Student: The target is YneQ, a protein from Bacilli. What is its binding site like?

Tutor: It spans helices, strands and loops, mixing hydrophobic side chains with charged ones, many of them positive. Every structure and outcome here is computed by prediction, not measured in an assay.

Student: Here is the target sequence: MAFGIRRQDLKKWKREVQSGKVALITHYWYDERFPQYKTVTKAGCANRETLISWGEKHGLRPEWIHNRDPFPHFDLVGEWESGILESERHDPHAVIVNVIRRS

The starting design is an 83-residue minibinder: SREVLRELERRFSEFMKEFREKIKGMSEEEAEEMVREFMRRLRAYVKRRGADSEEVQDLLDLIEFLAESAIDLPFGLPKYLNQ

Computed backbone of the complex, before any changes:
Amino acid sequence: MAFGIRRQDLKKWKREVQSGKVALITHYWYDERFPQYKTVTKAGCANRETLISWGEKHGLRPEWIHNRDPFPHFDLVGEWESGILESERHDPHAVIVNVIRRS
Amino acid sequence: SREVLRELERRFSEFMKEFREKIKGMSEEEAEEMVREFMRRLRAYVKRRGADSEEVQDLLDLIEFLAESAIDLPFGLPKYLNQ
């Protein structure tokens, strides 16, 4: 396990994203400019139009998409991360691959 | 095969220590090239050892994903975090 992700978590996330679903995966990271943030959540979808529509629902702008083929995605931290994860937990169509727990 | 997995983890740890410092003075393109070169060297090592197992490939994929995420965050996120 590295940065709070197991190898099988990444495989599942890639599989869901390639199927055309919006899928979320969370991992640890640290940036000294933002020391209060310990995690990032990637929201990816192989279908760009689907990802854009999903992002607009959450107030995310299309130009914030990181276009790494084959996995375009948003990188979410802070209030964006927490708010979107809370919203997605209540959506029966949401795909949340990894949950980082406090322990 | 365990020996190869340990070596990949060691090389990744060393890379990330160096990369965290060097990225402060890089363009996004320079950071991407540094990661591409690192991944090229890791894959060459695996090929020389004949260690093409699913476990090794999954670890290479995870290493690449995490290294790329280390680029995405410094260059992509601060704009809207500061708004």

Binder Phe65, in helix 3, rests against target Ile5, Leu10, Trp13, His27 and Lys42. What is the expected effect of Phe65→Ala?

Tutor: Binding is expected to diminish greatly, and the mutant cannot be placed reliably on the target. A methyl group may leave too much of this largely hydrophobic patch uncovered.

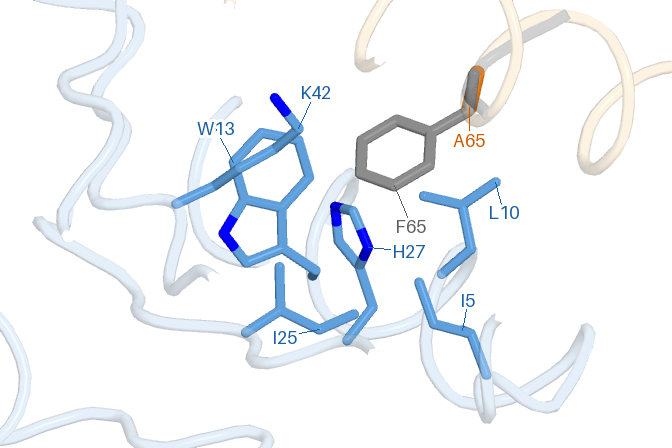
Phe65→Ala, with the old side chain gray, the new one orange, and target residues including Leu10, Trp13 and Lys42 blue. These views use one predicted model apiece and draw its polar contacts as dashes; some don't hold up in repeat predictions, and the text doesn't count them.

Student: Binder Asp58 touches target Arg7 and forms a salt bridge with target Lys11. Is binding preserved with Asp58→Trp?

Tutor: No, it is predicted to fall sharply. Tryptophan lies against Lys11 alone and cannot pair with its charge, which probably contributes.

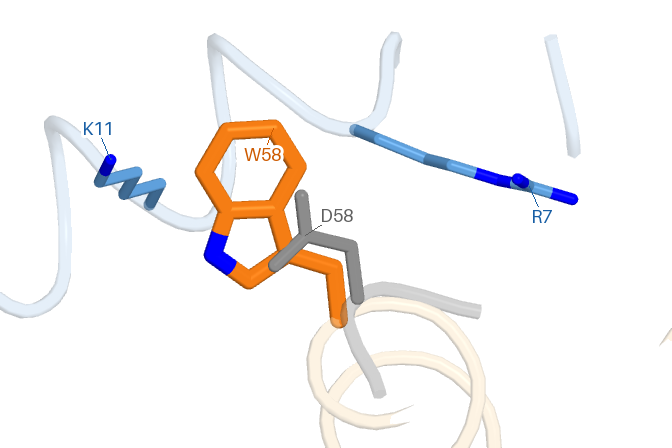
Asp58→Trp beside target Arg7 and Lys11.

Student: Binder Ser69 hydrogen-bonds to target His27 and Lys42. Does the Ser69→Tyr mutant hold on more tightly?

Tutor: Seemingly not; its modelled grip is far looser, and no dependable pose emerges. Tyrosine also has a hydroxyl, but its ring is probably too bulky for the space serine occupies.

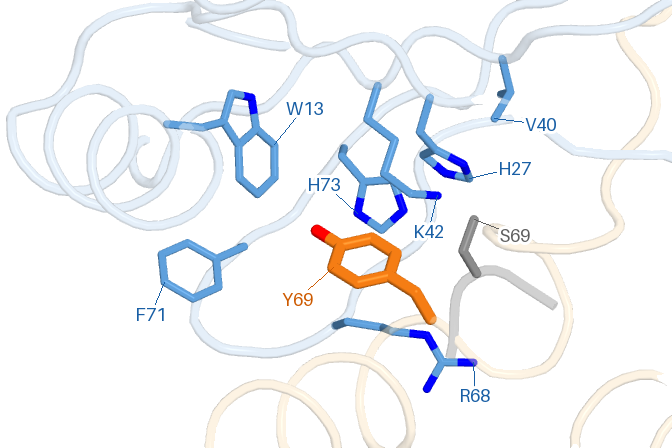
Ser69→Tyr laid onto the earlier design's pose, near target His27, Lys42 and His73.

Student: What should Asp58→Phe do, replacing the acid beside target Arg7 and Lys11?

Tutor: It is expected to weaken binding. The ring reaches target Arg6, Arg7 and Leu10, but that packing apparently cannot make up for the lost salt bridge.

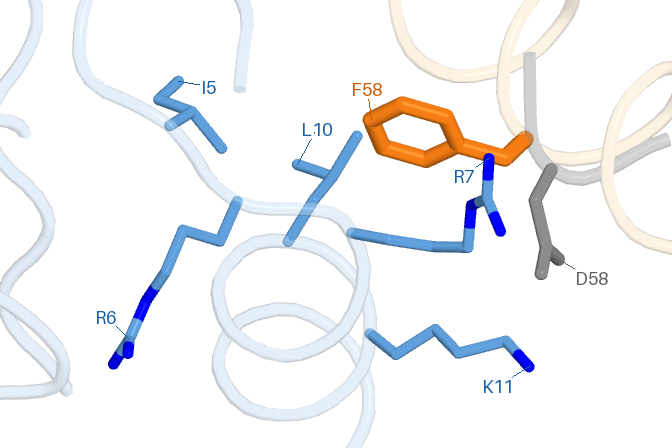
Asp58→Phe among target Arg6, Arg7, Leu10 and Lys11.

Student: Binder Phe65 covers the patch around target Trp13, while binder Ile71 only grazes target Arg68. Does binding survive Phe65→Trp/Ile71→Gln?

Tutor: It is predicted to be reduced. Tryptophan gains target Phe71 but loses Ile5 and His27, and glutamine finds no lasting partner. Two salt bridges elsewhere also disappear. The larger ring may shift the helix, though neither swap can be blamed alone.

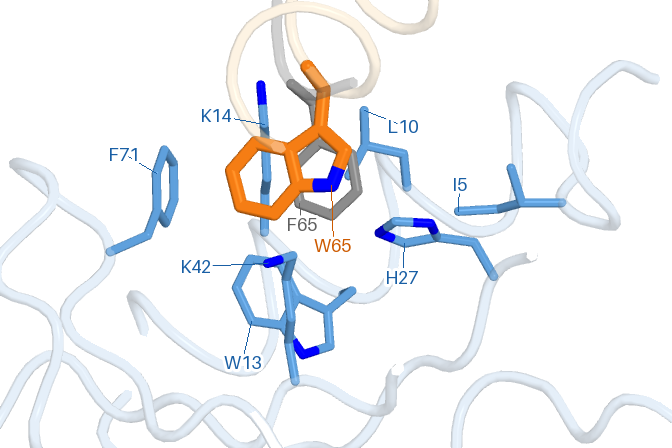
Phe65→Trp with target Leu10, Trp13, Lys42 and Phe71.

Student: Binder Leu66 sits against target Phe3 and His27. Does Leu66→Pro tighten the hold?

Tutor: The predicted hold is much weaker, with no trustworthy bound arrangement. Proline lacks the backbone hydrogen that a helix uses for bonding, so it probably distorts helix 3 in the middle of the interface.

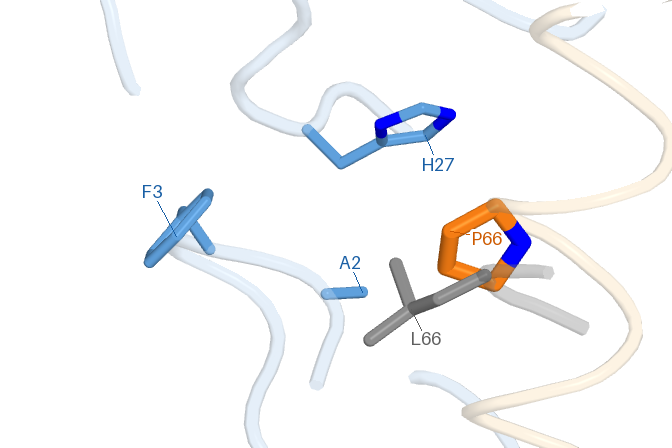
Leu66→Pro near target Ala2, Phe3 and His27.

Student: Binder Glu54 pairs with target Lys11, and binder Leu66 meets target Phe3 and His27. What is expected of Glu54→Pro/Leu66→Tyr?

Tutor: Weaker binding is expected. Tyrosine keeps both neighbours, adds target Trp29 and hydrogen-bonds to the backbone of Phe3. However, proline drops the Lys11 bridge, and binder Glu55 loses its bridge to target Arg7. Those losses may outweigh the gains, but the two swaps' effects cannot be separated.

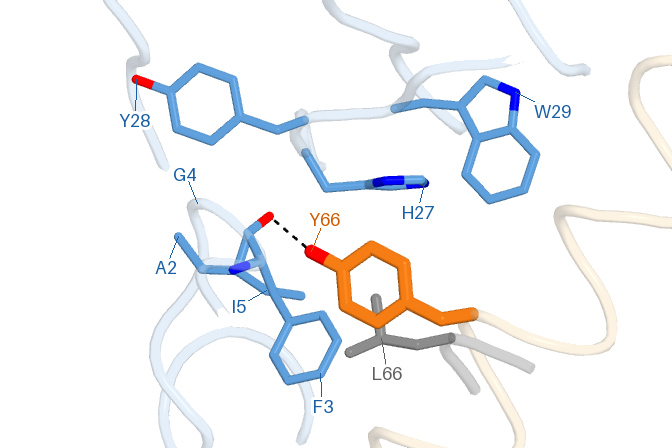
Leu66→Tyr with target Phe3, His27 and Trp29.

Student: Binder Leu5, in helix 1, just brushes target Arg7. Is binding preserved with Leu5→Phe?

Tutor: Yes, essentially, in the prediction. The ring settles against Arg7 while binder Glu55 loses its bridge to that residue, perhaps an even trade. The swap is not kept.

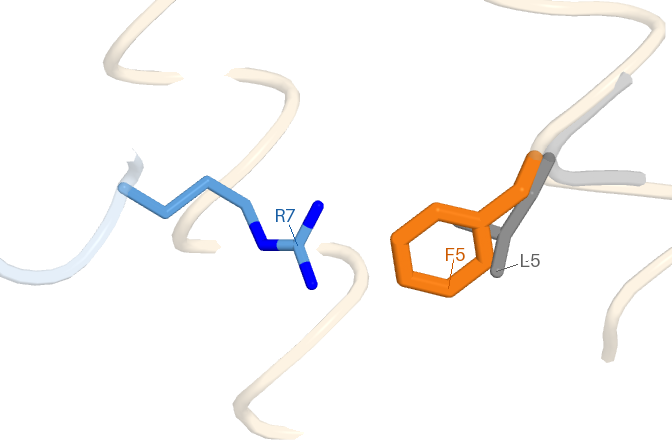
Leu5→Phe beside target Arg7.

Student: Does Phe65→Thr grip more tightly, replacing the ring that spans target Ile5, Leu10, Trp13, His27 and Lys42?

Tutor: Seemingly not; the computed grip stays similar. Threonine touches only Leu10, and binder Ser69 and Asp72 lose polar links to the target. The contacts do not explain why it is tolerated when alanine is not, so coverage cannot be the whole story. Phenylalanine stays.

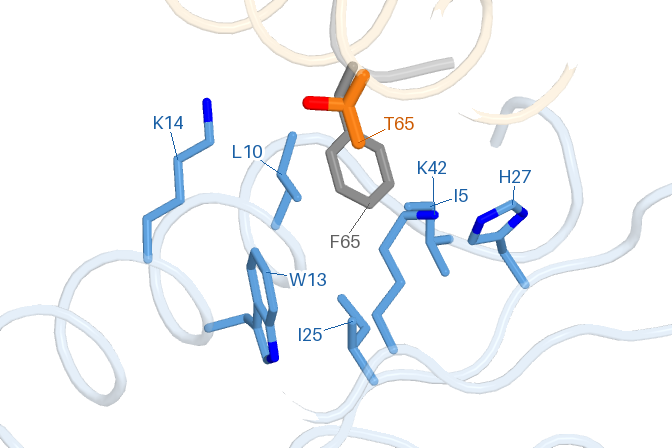
Phe65→Thr facing target Ile5, Leu10, Trp13 and His27.

Student: And what effect should Phe65→Leu have at that same patch?

Tutor: Binding is expected to drop steeply. Leucine retains only target Leu10 and Lys42, and the bridges from binder Glu55 and Asp58 vanish. Being hydrophobic is apparently not enough here.

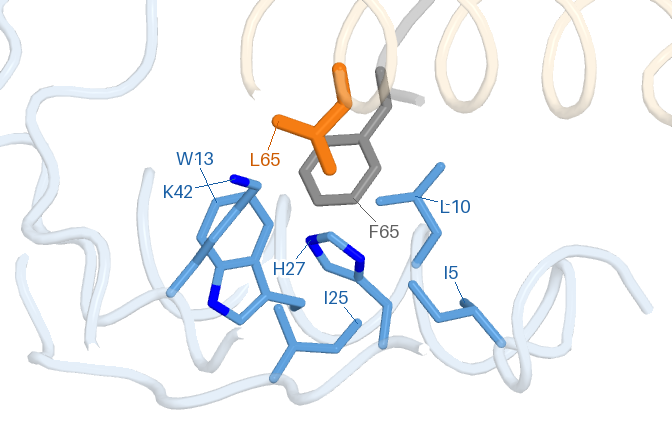
Phe65→Leu facing target Leu10, Trp13 and Lys42.

Student: Is binding maintained when Asp58→Tyr replaces the acid that touches target Arg7 and Lys11?

Tutor: No, it is predicted to decline. Tyrosine leans on target Arg7 and Leu10. Like the other aromatics, it gives up the Lys11 bridge and the contact between binder Leu62 and Arg7, plausibly a shared cause.

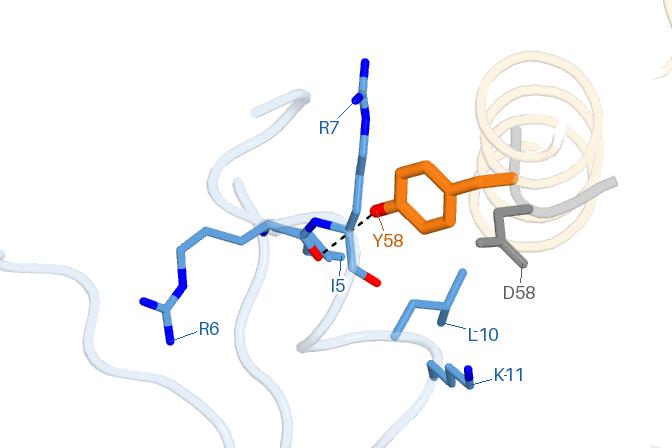
Asp58→Tyr near target Arg7, Leu10 and Lys11.

Student: Binder Tyr80, late in helix 3, lies against target Trp64 and Trp80 and hydrogen-bonds to the backbone of target Asp75. Does Tyr80→Met hold on more tightly?

Tutor: Seemingly yes; predicted binding improves, making this the best design so far and the base for further swaps. Methionine keeps both tryptophans, although the hydrogen bond goes, as does the bridge from binder Asp72 to target Lys42. Its flexible, sulfur-bearing chain may fit the two rings more comfortably.

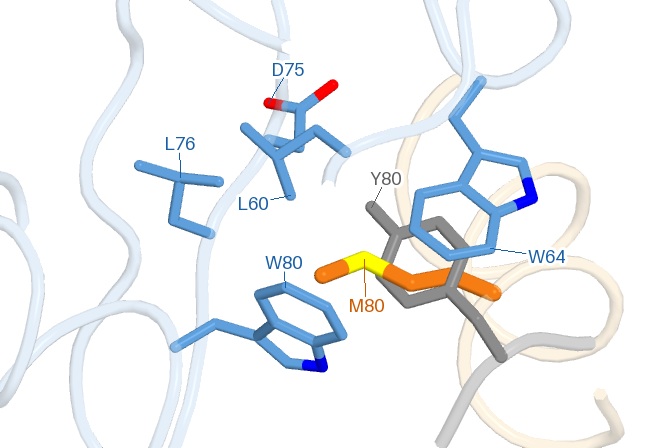
Tyr80→Met with target Trp64, Asp75 and Trp80.

Student: In that design, binder Phe65 contacts target Ile5, Leu10, Trp13 and Lys42. What is expected from Phe65→Val?

Tutor: A large loss of binding is expected. Valine reaches only Leu10 and Lys42. Losing Ile5 and Trp13 is an incomplete explanation, since threonine loses them too.

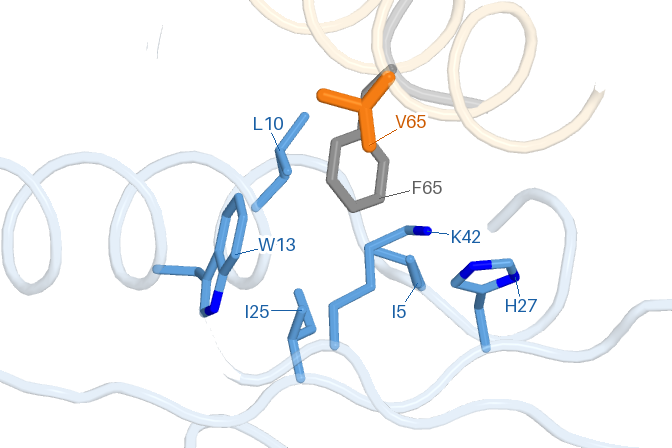
Phe65→Val near target Ile5, Leu10, Trp13 and Lys42.

Student: Binder Asp61 has only glancing contact with target Leu10 and Lys14. Is binding preserved with Asp61→Leu?

Tutor: No, it is predicted to be far weaker, and the complex has no reliable arrangement. Such faint contacts explain little, though a bulky nonpolar group may sit badly beside the lysine.

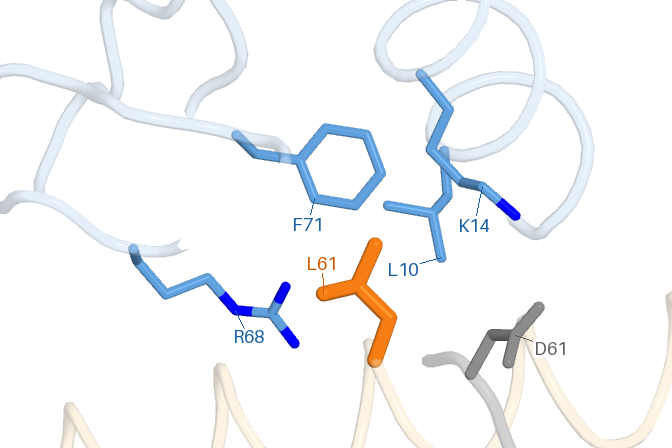
Asp61→Leu near target Leu10 and Lys14.

Student: Binder Asp58 still touches target Arg7 and bridges to target Lys11. Does Asp58→Pro give a firmer grip?

Tutor: Seemingly not; the modelled grip loosens. Proline touches only Arg7, and binder Glu54 also loses its bridge. Leaving Lys11 without either acid probably hurts, and proline may strain the helix too.

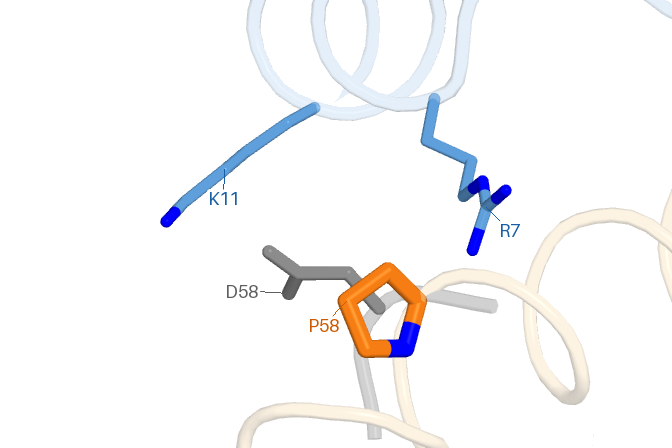
Asp58→Pro beside target Arg7 and Lys11.

Student: Binder Leu59, in helix 3, rests on target Arg7. How should Leu59→Gln affect binding?

Tutor: It is expected to enhance binding, and it joins Met80 in the best design so far. Glutamine keeps the contact and adds a hydrogen bond to Arg7, against which binder Glu55 now also packs. An amide likely suits arginine's polar tip better than a hydrocarbon does.

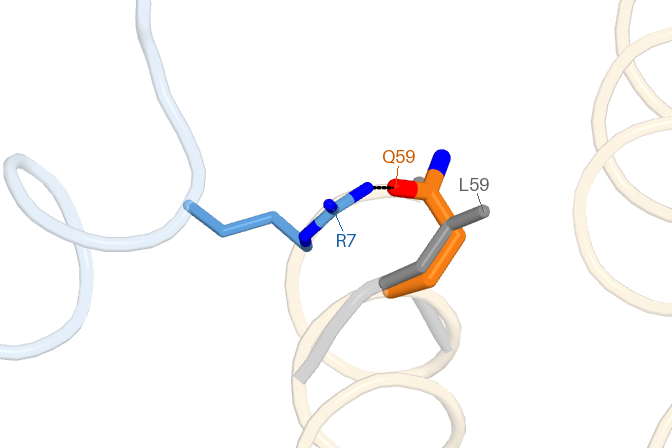
Leu59→Gln beside target Arg7.

Student: Binder Asp58 pairs with target Lys11, and binder Leu81 meets target Phe34. Does binding withstand Asp58→Arg/Leu81→Ala?

Tutor: No, it is predicted to suffer badly. Arginine still touches target Arg7 and Lys11 but brings positive charge close to the lysine, while alanine has no stable contact. Repulsion and lost packing could both contribute.

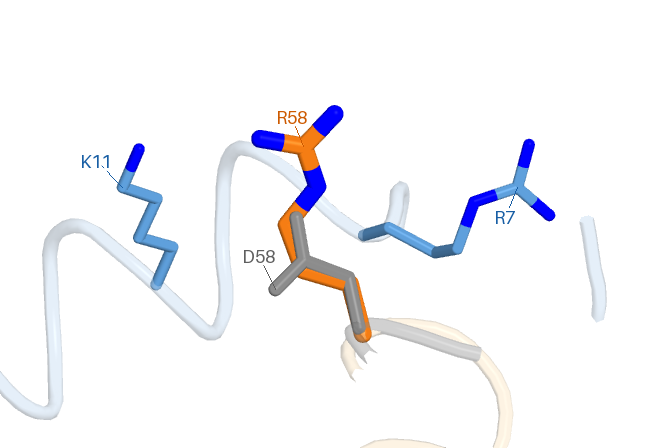
Asp58→Arg beside target Arg7 and Lys11.

Student: Binder Gln59 hydrogen-bonds to target Arg7, and binder Glu68 lies against target Arg68. Does Gln59→Leu/Glu68→Asp hold more tightly?

Tutor: Its computed hold is far looser. Both new residues still touch their arginines, and binder Glu28, Glu32 and Ile71 gain contacts with Arg68, but the hydrogen bond to Arg7 is gone. Undoing the helpful glutamine probably matters; aspartate's share is uncertain.

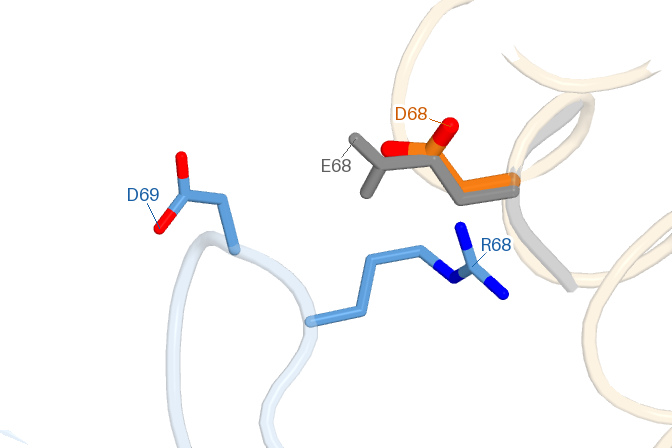
Glu68→Asp near target Arg68 and Asp69.

Student: Binder Asp61 skims target Leu10 and Lys14, and binder Pro74 hardly reaches target Trp29, Asp31, Arg33 and Phe34. What is the expected effect of Asp61→Ser/Pro74→Phe?

Tutor: Stronger binding is expected, and both swaps are kept. Serine's contacts remain faint, while phenylalanine packs against Arg33, with a backbone hydrogen bond joining the two. Binder Pro78 gains Arg33 and binder Leu81 gains target Val77, though binder Phe65 loses a contact with target His27. Closer engagement of the Arg33 loop may be the reason, but neither swap appears alone.

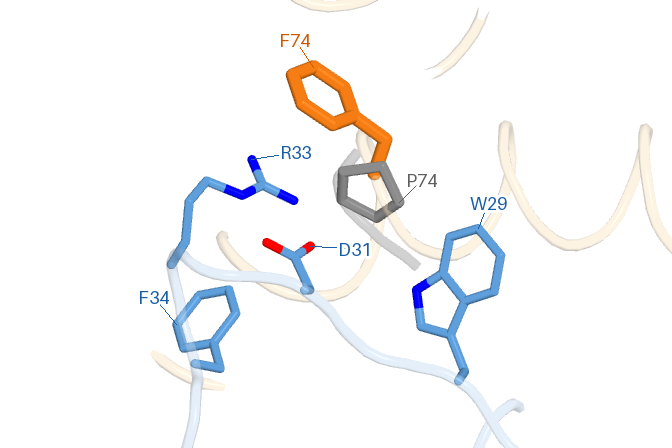
Pro74→Phe with target Trp29, Asp31, Arg33 and Phe34.

Student: Which design is best overall?

Tutor: The one carrying Leu59→Gln/Asp61→Ser/Pro74→Phe/Tyr80→Met. It is predicted to bind far better than the starting design, with a confidently modelled interface. Its sequence is: SREVLRELERRFSEFMKEFREKIKGMSEEEAEEMVREFMRRLRAYVKRRGADSEEVQDQLSLIEFLAESAIDLFFGLPKMLNQ

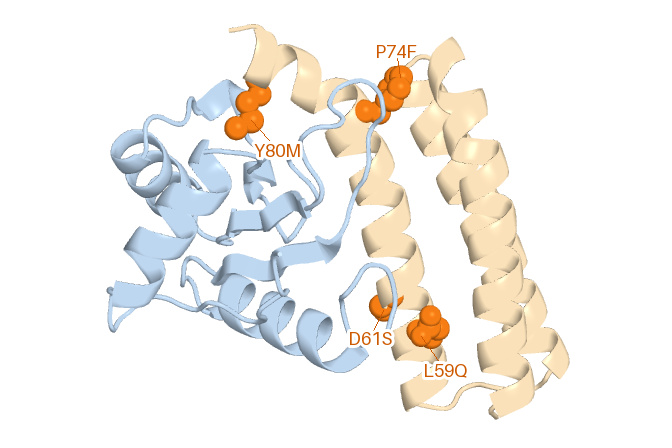
The final complex, with the target pale blue, the binder pale orange and side chains that differ from the start as orange spheres.

Student: So what does this target want from a binder?

Tutor: The predictions favor an interface carried mainly by helix 3. Facing target Arg7 and Lys11, they favor acids and hydrogen-bond partners: binder Glu54, Glu55, Gln59 and especially Asp58, which outperforms every replacement tried.

In the middle, binder Leu62, Phe65 and Leu66 cover the hydrophobic surface around target Phe3, Ile5, Leu10 and Trp13, while the binder's small Ser69 bonds to target His27 and Lys42. Only threonine roughly matches phenylalanine at position 65, for unclear reasons.

Toward the far end, the predictions favor binder Met80 against target Trp64 and Trp80, and binder Phe74 against target Arg33, the latter supported only in combination with binder Ser61. Binder Leu77, Pro78 and Leu81 add nonpolar cover over target Phe34.

On the binder, the predictions argue against aromatics at 58, proline at 58 or 66, leucine at 61, tyrosine at 69, and alanine, valine or leucine at 65. New packing is a poor trade when it costs Asp58 its salt bridge to target Lys11.